The target is an archaeal protein containing an intracellular proteinase inhibitor BsuPI domain; the sequence shown may be just one domain of it.

Target: MKKKVVAGGIAGLVVCSLTYVTWIGWFANTQTIERVTFGVSKGFYGKKDPVKIWVKNERNKPTKIIAFPSLLQKLTVKGWKYVLGLAWIPEFSVTVSPDEKVVLYTWDEPKDRGMYRVSFTREEELVGKDVYLFFSVI

Starting binder, a 91-residue minibinder: MKKVLRYFRLAFERVAPDIEKDEPEEQKELIVKFLKENEPLYKAAFKKHGVSEEAADEFFSELYEAARTESLEEFRESFKRISREFLEKVS

Modelled complex:
């Protein structure tokens, strides 16, 4: 009985861990809005690996990108906490050609281990509808 | 300039809920951190709009003074006022 309960607990941890790794590695590190895709380069980073936040224009025409990464947060026991408030200035917007991928920001500082999210601010939607991209530092 | 300052204030409002979670003295440190993180980029935007380095330095000096001495709630109001006065001065 104890061995079966332990085996069930271990199997449960494995399934939860694989679900988390799959979610963060394949689904939570990109998001698409109106055929424009935002992403981070991968789901898991070392403490000194640069995190590149990119945009890809999946439209068939040149598109001016006015949604920028605006807030980087780390998950703590108190919830999501501010790590970096990114400059969002429309004068530095970029126009991205069809099917091109452009890096918007590179976070290249030493990092604490944990789960992070980056959000984007769109000019019209500053509250309640943020796009979140998730990644982990290990 | 009006858009630039609006975006700067909105950038602060996005971090403010996280800052509010901390004790008052830590809140002040986080506001100063926010200003330091954003100062180079917004000075570049100001320069692009023809604003002198001296005027930009004065603007940030006023924000830093408010950040070090005021509560989060007071700083919100000061940010609005300092920004409005700066816009009128350089426009």
């Amino acid at each position: 009985m104890k061995k079966k309960v332990v085996a069930g607990g271990i199997a449960g941890l494995v399934v939860c861990s694989l679900t988390y790794v799959t979610w963060i590695g394949w689904f939570a590190n990109t998001q698409t809005i109106e055929r424009v895709t935002f992403g981070v380069s991968k789901g898991f980073y070392g403490k000194k690996d640069p995190v590149k936040i990119w945009v890809k224009n999946e439209r068939n025409k040149p598109t001016k990108i006015i949604a920028f990464p605006s807030l980087l947060q780390k998950l703590t026991v108190k919830g999501w906490k501010y790590v970096l408030g990114l400059a969002w200035i429309p004068e530095f917007s970029v126009t991205v050609s069809p099917d091109e991928k452009v890096v918007l920001y590179t976070w290249d500082e030493p990092k604490d281990r944990g789960m992070y999210r980056v959000s984007f601010t769109r000019e019209e939607e500053l509250v309640g509808k943020d796009v979140y991209l998730f990644f982990s530092v290990i | 300039m009006k858009k630039v300052l609006r975006y700067f204030r909105l950038a602060f409002e996005r971090v403010a809920p996280d800052i509010e979670k901390d004790e008052p003295e830590e809140q002040k440190e986080l506001i100063v951190k926010f200003l330091k993180e954003n100062e180079p980029l917004y000075k570049a935007a100001f320069k692009k709009h023809g604003v002198s380095e001296e005027a930009a330095d004065e603007f940030f000096s006023e924000l830093y003074e408010a950040a070090r001495t005021e509560s989060l709630e007071e700083f919100r109001e000061s940010f609005k006022r300092i920004s409005r006065e700066f816009l009128e001065k350089v426009s």

The site centres on the target's W80–L86 strand and the loop after it. Lysines K78 and K81 lie at one end, E91 and F92 at the other, and S70, S119 and T121 on other strands. The binder meets this surface mainly with its first two helices. All structures and binding effects described here are computed predictions, not measurements.

## Trial 1

The binder mutations are D22->E + H49->R. Loop residue D22 forms salt bridges with the target's K78 and K81, while H49, in helix 2, hydrogen-bonds to E91. Predicted binding is improved, and both are carried forward. E22 only grazes K81, but R49 makes a salt bridge with E91. That charge pairing may explain the gain, though neither mutation is tested alone.

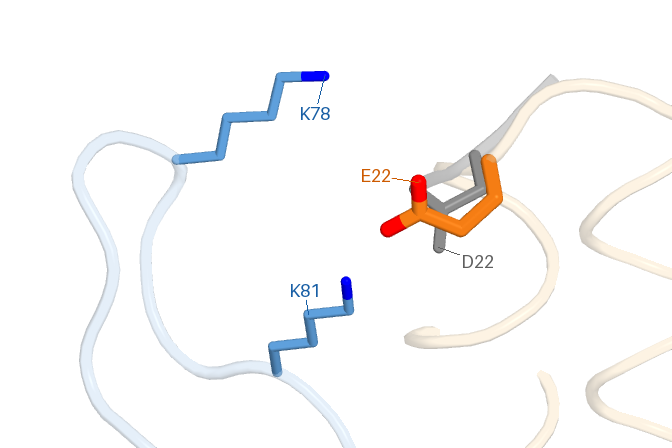
D22->E beside K78 and K81, with the old side chain gray, the new one orange and target residues blue. The close-ups each come from a single predicted structure, whose polar contacts are dashed; a bond that most other predictions lack is treated as absent in the text.

## Trial 2

Y7->E + R14->E alters helix 1. Y7 lies against the target's W88, P90 and L126 and hydrogen-bonds to E123; R14 bonds to S70, S119 and T121 and pairs with D130. The variant scores far below the best design so far and is dropped. It cannot be placed reliably, plausibly because glutamates replace a ring and a hydrogen-bond donor while bringing negative charge toward E123 and D130.

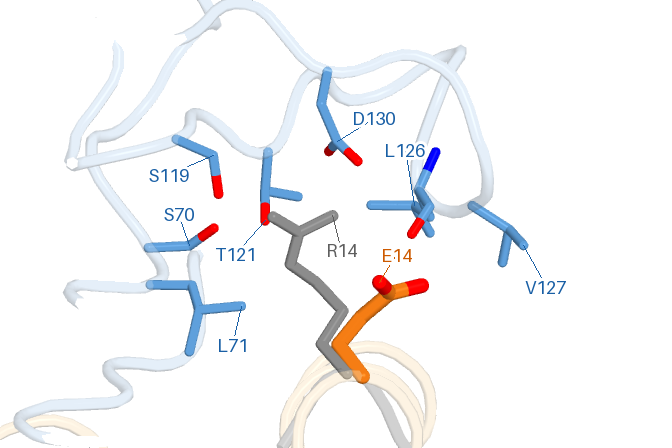
R14->E, laid onto the earlier pose, near S70, S119, T121 and D130.

## Trial 3

K3->S + F8->Y changes a lysine paired with the target's E123 and a ring that brushes A87. Predicted binding is essentially unchanged, so neither is kept. S3 skims P90 and Y8 finds no lasting partner, suggesting that the K3 salt bridge contributes little.

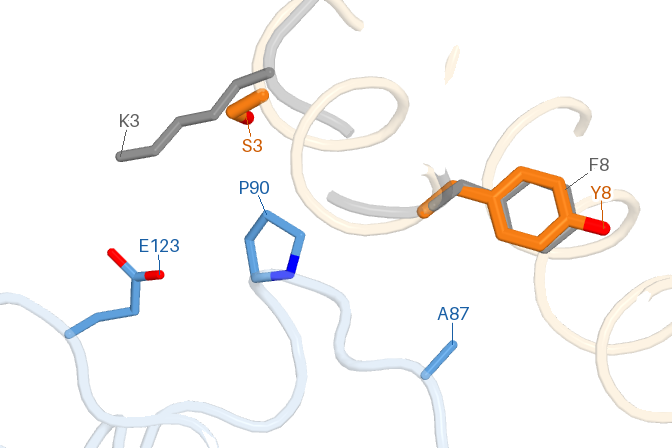
K3->S and F8->Y with A87, P90 and E123.

## Trial 4

L41->N replaces a helix 2 leucine resting against the target's F92. The variant scores above its parent and becomes the best design so far. N41 still meets F92, while the binder's N38 gains contact with A87 and its K48 forms a salt bridge with E91. The smaller, polar side chain may let its neighbours settle more favourably.

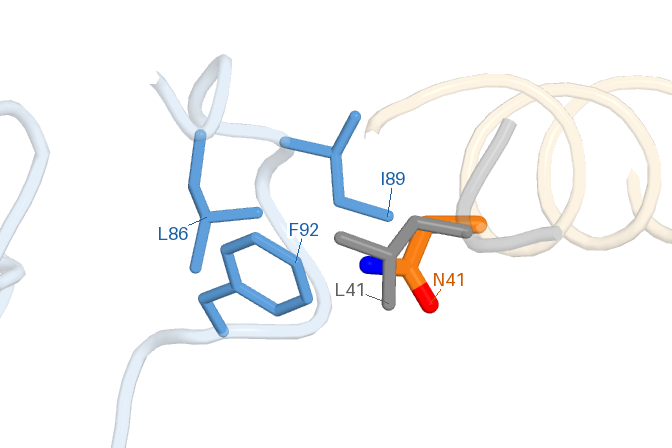
L41->N near L86, I89 and F92.

## Trial 5

K3->R + S61->A + E70->Q involves binder residues in helix 1, helix 3 and a loop, none with a persistent target contact in the current model. The variant scores about level and is set aside. R3 grazes W88 and the others stay clear, as fits peripheral positions.

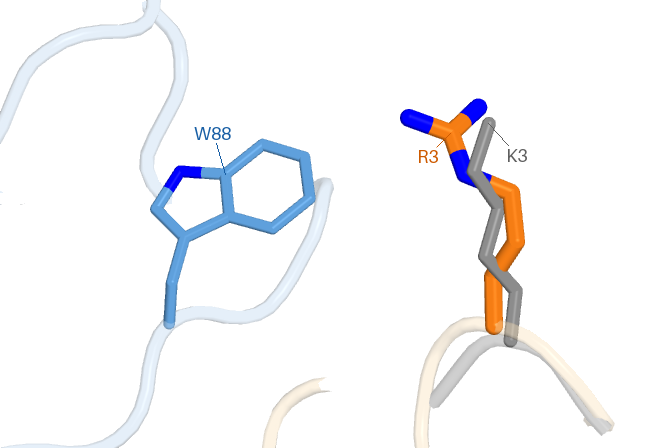
K3->R beside W88.

## Trial 6

In I19->R + E37->M, both original residues touch the target's Y82. E37, in helix 2, also lies against L84 and hydrogen-bonds to Y82 and the G85 backbone. Predicted binding is sharply reduced, and both are rejected. No dependable pose emerges. Methionine cannot reproduce the glutamate's hydrogen bonds, and arginine puts charge in a nonpolar contact; either could be responsible.

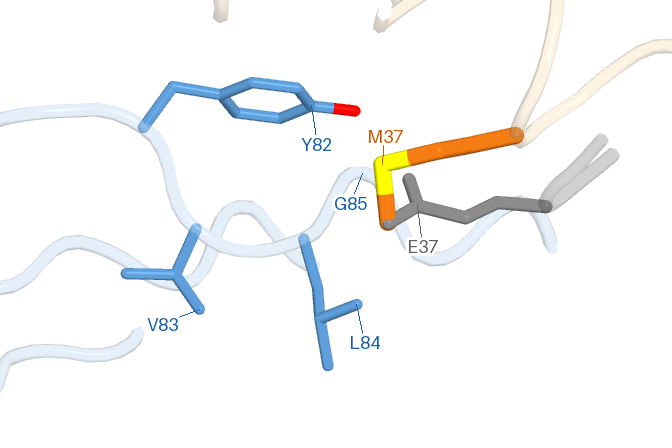
E37->M beside Y82, V83, L84 and G85.

## Trial 7

Next comes K21->R + F34->W + R49->H. K21 hydrogen-bonds to the target's W80 backbone, F34 bonds through its own backbone to Y82, and R49 pairs with E91. The variant scores below the best design so far and is discarded. R21 keeps its bond, but W34 touches G85 and loses the Y82 bond, and H49 makes only a hydrogen bond to E91. The bulkier ring or the lost salt bridge may account for the decline.

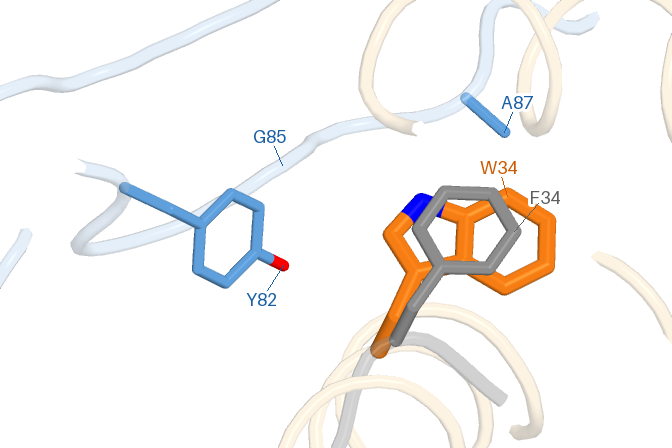
F34->W near Y82, G85 and A87.

## Trial 8

V15->I + E23->D + Y42->L changes a helix 1 valine against the target's Y82, a loop residue without a steady partner, and a helix 2 tyrosine that contacts A87 and I89 and bonds to the W88 backbone. Predicted binding improves, and all three are carried forward. I15 stays against Y82, D23 remains free, and L42 just reaches A87. The binder's R14 gains contact with L71, and K21 bonds to the K78 backbone. Isoleucine may fill its space better, but the credit cannot be divided.

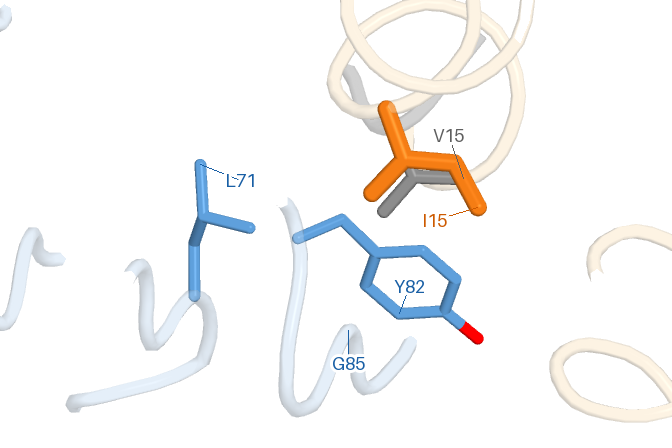
V15->I with L71, Y82 and G85.

## Trial 9

R14->F + K48->E replaces the arginine bonded to the target's S70, S119 and T121, and a helix 2 lysine lying against E91. The result falls far below the best design so far, which stands. The binding pose is uncertain. Phenylalanine cannot hydrogen-bond to those hydroxyls, and E48 would probably repel E91.

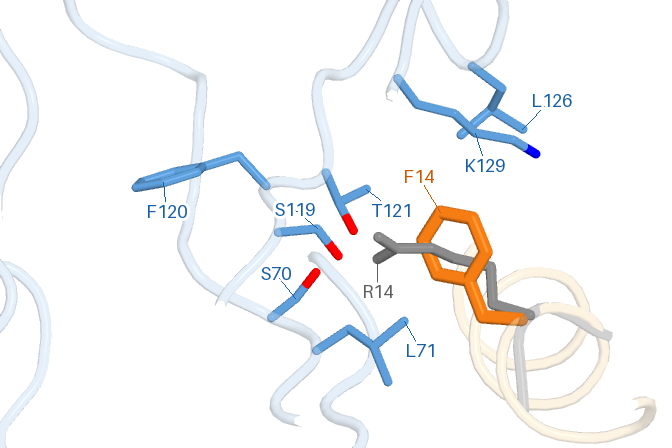
R14->F, laid onto the earlier pose, near S70, L71, S119 and T121.

## Trial 10

In I15->V + E22->R + F34->L, the original I15 and F34 both engage the target's Y82, and E22 now pairs with K78. Predicted binding drops steeply, and none is retained. V15 and L34 preserve their Y82 contacts, but R22 sits against the like-charged K81. Repulsion is a likely contributor, perhaps alongside the smaller residue at 15.

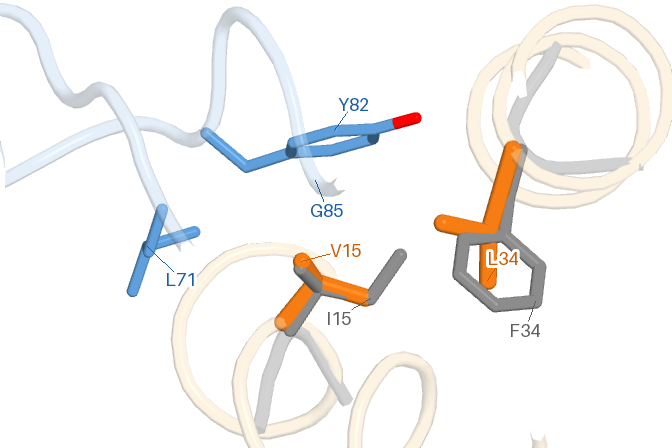
I15->V and F34->L with L71, Y82 and G85.

## Trial 11

L10->Y + R14->V + R49->F changes a helix 1 leucine touching the target's L126, the arginine at the hydroxyl cluster, and the arginine paired with E91. The variant scores far lower and is dropped. It has no trustworthy pose, probably because nonpolar side chains cannot serve either arginine's polar partners.

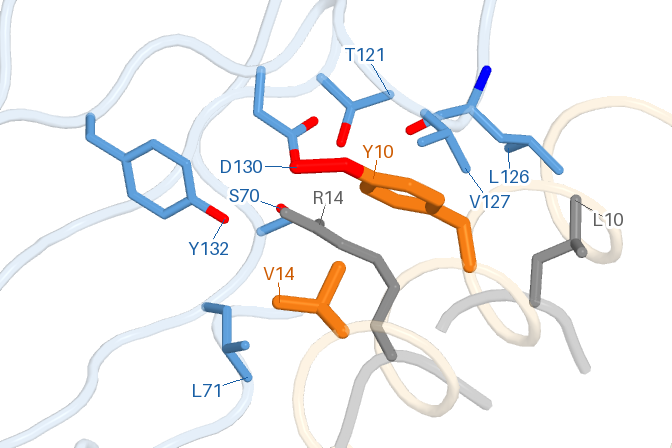
R14->V and L10->Y, laid onto the earlier pose, near S70, T121 and L126.

## Trial 12

With Y7->F + K33->Y, Y7 starts against the target's W88 and bonded to the E123 backbone; K33, in helix 2, touches Y82 and bonds to the V83 backbone. Predicted binding is greatly reduced, and the pair is rejected. F7 contacts W88, E123 and L126, and Y33 meets L84, but both hydrogen bonds vanish. The binder's E37 also lies near the target's like-charged E109. Nonpolar contact apparently fails to repay the polar losses.

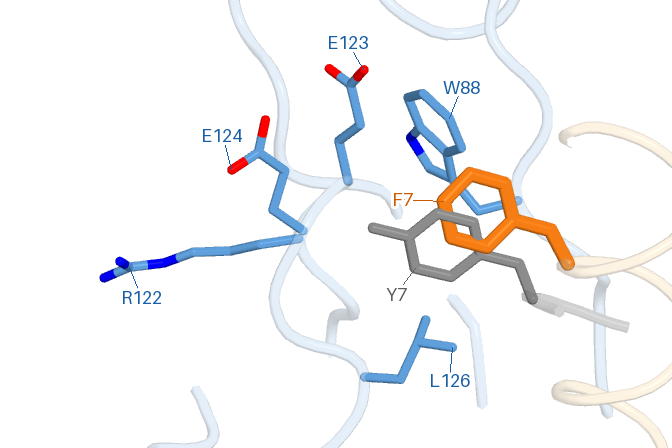
Y7->F with W88, E123 and L126.

## Trial 13

I15->Y + K21->Q + E22->G changes the isoleucine against the target's Y82, the lysine bonded to the K78 and W80 backbones, and the glutamate paired with K78. The variant ranks far below its parent and is not kept. Y15 still touches Y82, but Q21 only brushes W80 and G22 has no stable contact. Losing the polar links at this end is a plausible cause.

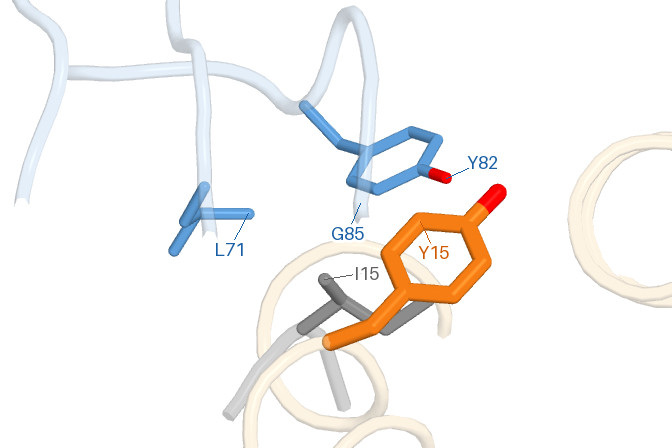
I15->Y near L71, Y82 and G85.

## Trial 14

L30->N + F34->L alters helix 2, where L30 rests on the target's Y82 and F34 bonds to it through the backbone. Predicted binding holds steady, and the best design so far stays. N30 keeps its contact, and L34 keeps the bond while touching G85. This tolerance suggests that F34->L is not the main problem in trial 10.

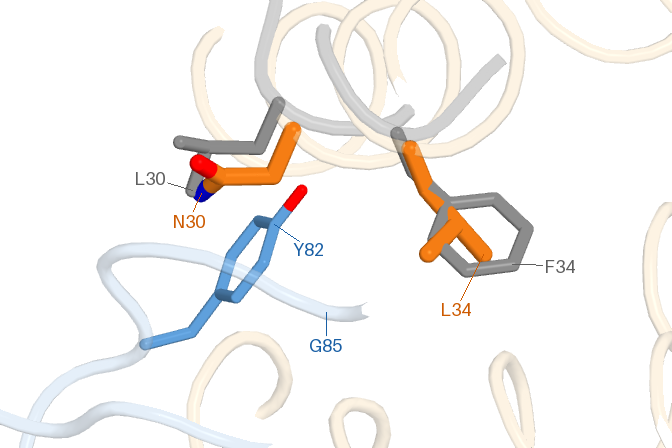
F34->L and L30->N beside Y82 and G85.

## Trial 15

R49->L is a single mutation of the arginine paired with the target's E91. It scores below the best design so far, so arginine stays. Leucine makes only glancing contact with E91, supporting the inference that positive charge helps here.

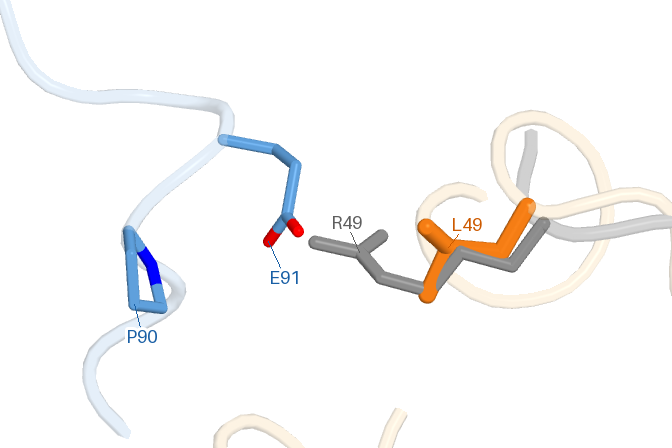
R49->L near P90 and E91.

## Trial 16

Y7->D changes the tyrosine that contacts the target's W88 and E123 and bonds to the E123 backbone. Predicted binding is much reduced, and tyrosine is retained. D7 still touches W88 but loses E123, and the binder's F8, K33 and K48 also lose contacts. A short, acidic side chain seems poorly suited to this aromatic and acidic patch.

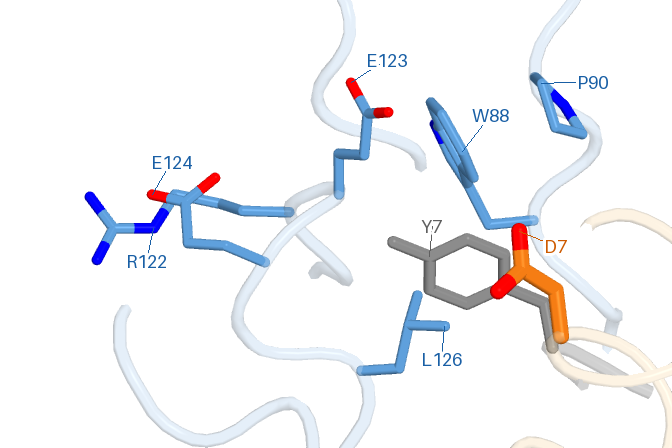
Y7->D with W88, P90, E123 and L126.

## Trial 17

F8->L + E22->R + L42->K changes the glutamate paired with the target's K78 and two residues touching A87, F8 firmly and L42 lightly. The variant scores far lower and is discarded. L8 barely reaches A87, while K42 bonds to its backbone and meets I89. R22 again lies against K81, making repulsion a suspect shared with trial 10.

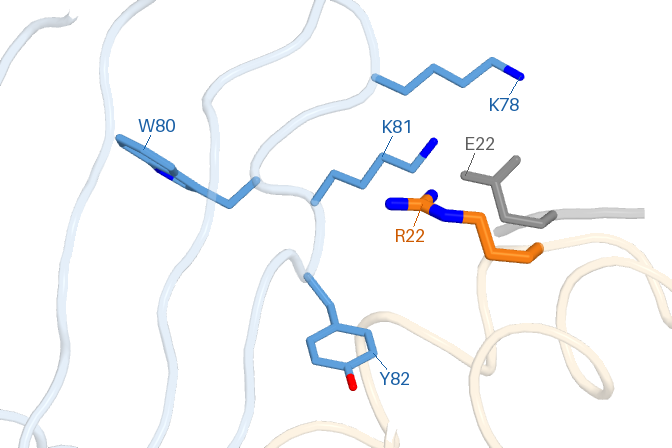
E22->R near K78, W80, K81 and Y82.

## Trial 18

In L10->M + K33->E + K48->R, L10 touches the target's L126, K33 touches Y82 and bonds to the V83 backbone, and K48 lies against E91. Predicted binding falls sharply, and none is adopted. The complex cannot be modelled with confidence. K33->E is the most drastic change, since glutamate cannot donate a bond to a backbone carbonyl, but its role is not isolated.

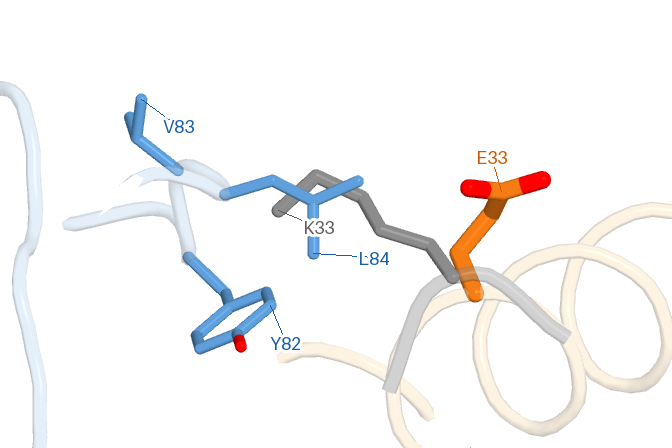
K33->E near Y82, V83 and L84.

## What the target favours

The best design overall comes from trial 8 and carries V15->I + D22->E + E23->D + L41->N + Y42->L + H49->R. It scores far above the start, with a confidently predicted interface.

Final binder: MKKVLRYFRLAFERIAPDIEKEDPEEQKELIVKFLKENEPNLKAAFKKRGVSEEAADEFFSELYEAARTESLEEFRESFKRISREFLEKVS

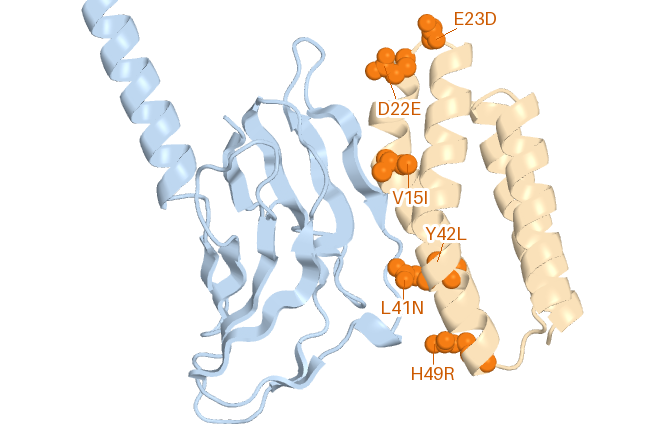
The final complex, target pale blue and binder pale orange, with side chains that differ from the start as orange spheres.

The predictions favour a binder that supplies hydrogen bonds along the target's strand and matches the charges at either end. Single mutations give the clearest evidence: binder position 7 prefers tyrosine to aspartate beside W88 and E123, position 49 prefers arginine to leucine opposite E91, and position 41 prefers asparagine to leucine beside F92.

Combined mutations suggest keeping the binder's R14 at the target's serine and threonine hydroxyls, K33 and E37 along Y82–G85, and K21 with an acidic residue 22 near K78 and K81. Medium-sized nonpolar I15 suits Y82. The binder's D18 and N38 also bond to the strand region but are untested, while positions 3 and 30 appear tolerant. The predictions disfavour positive charge facing the target's lysines, negative charge facing its glutamates, and trading the hydrogen bonds of R14, K33 or E37 for nonpolar contact.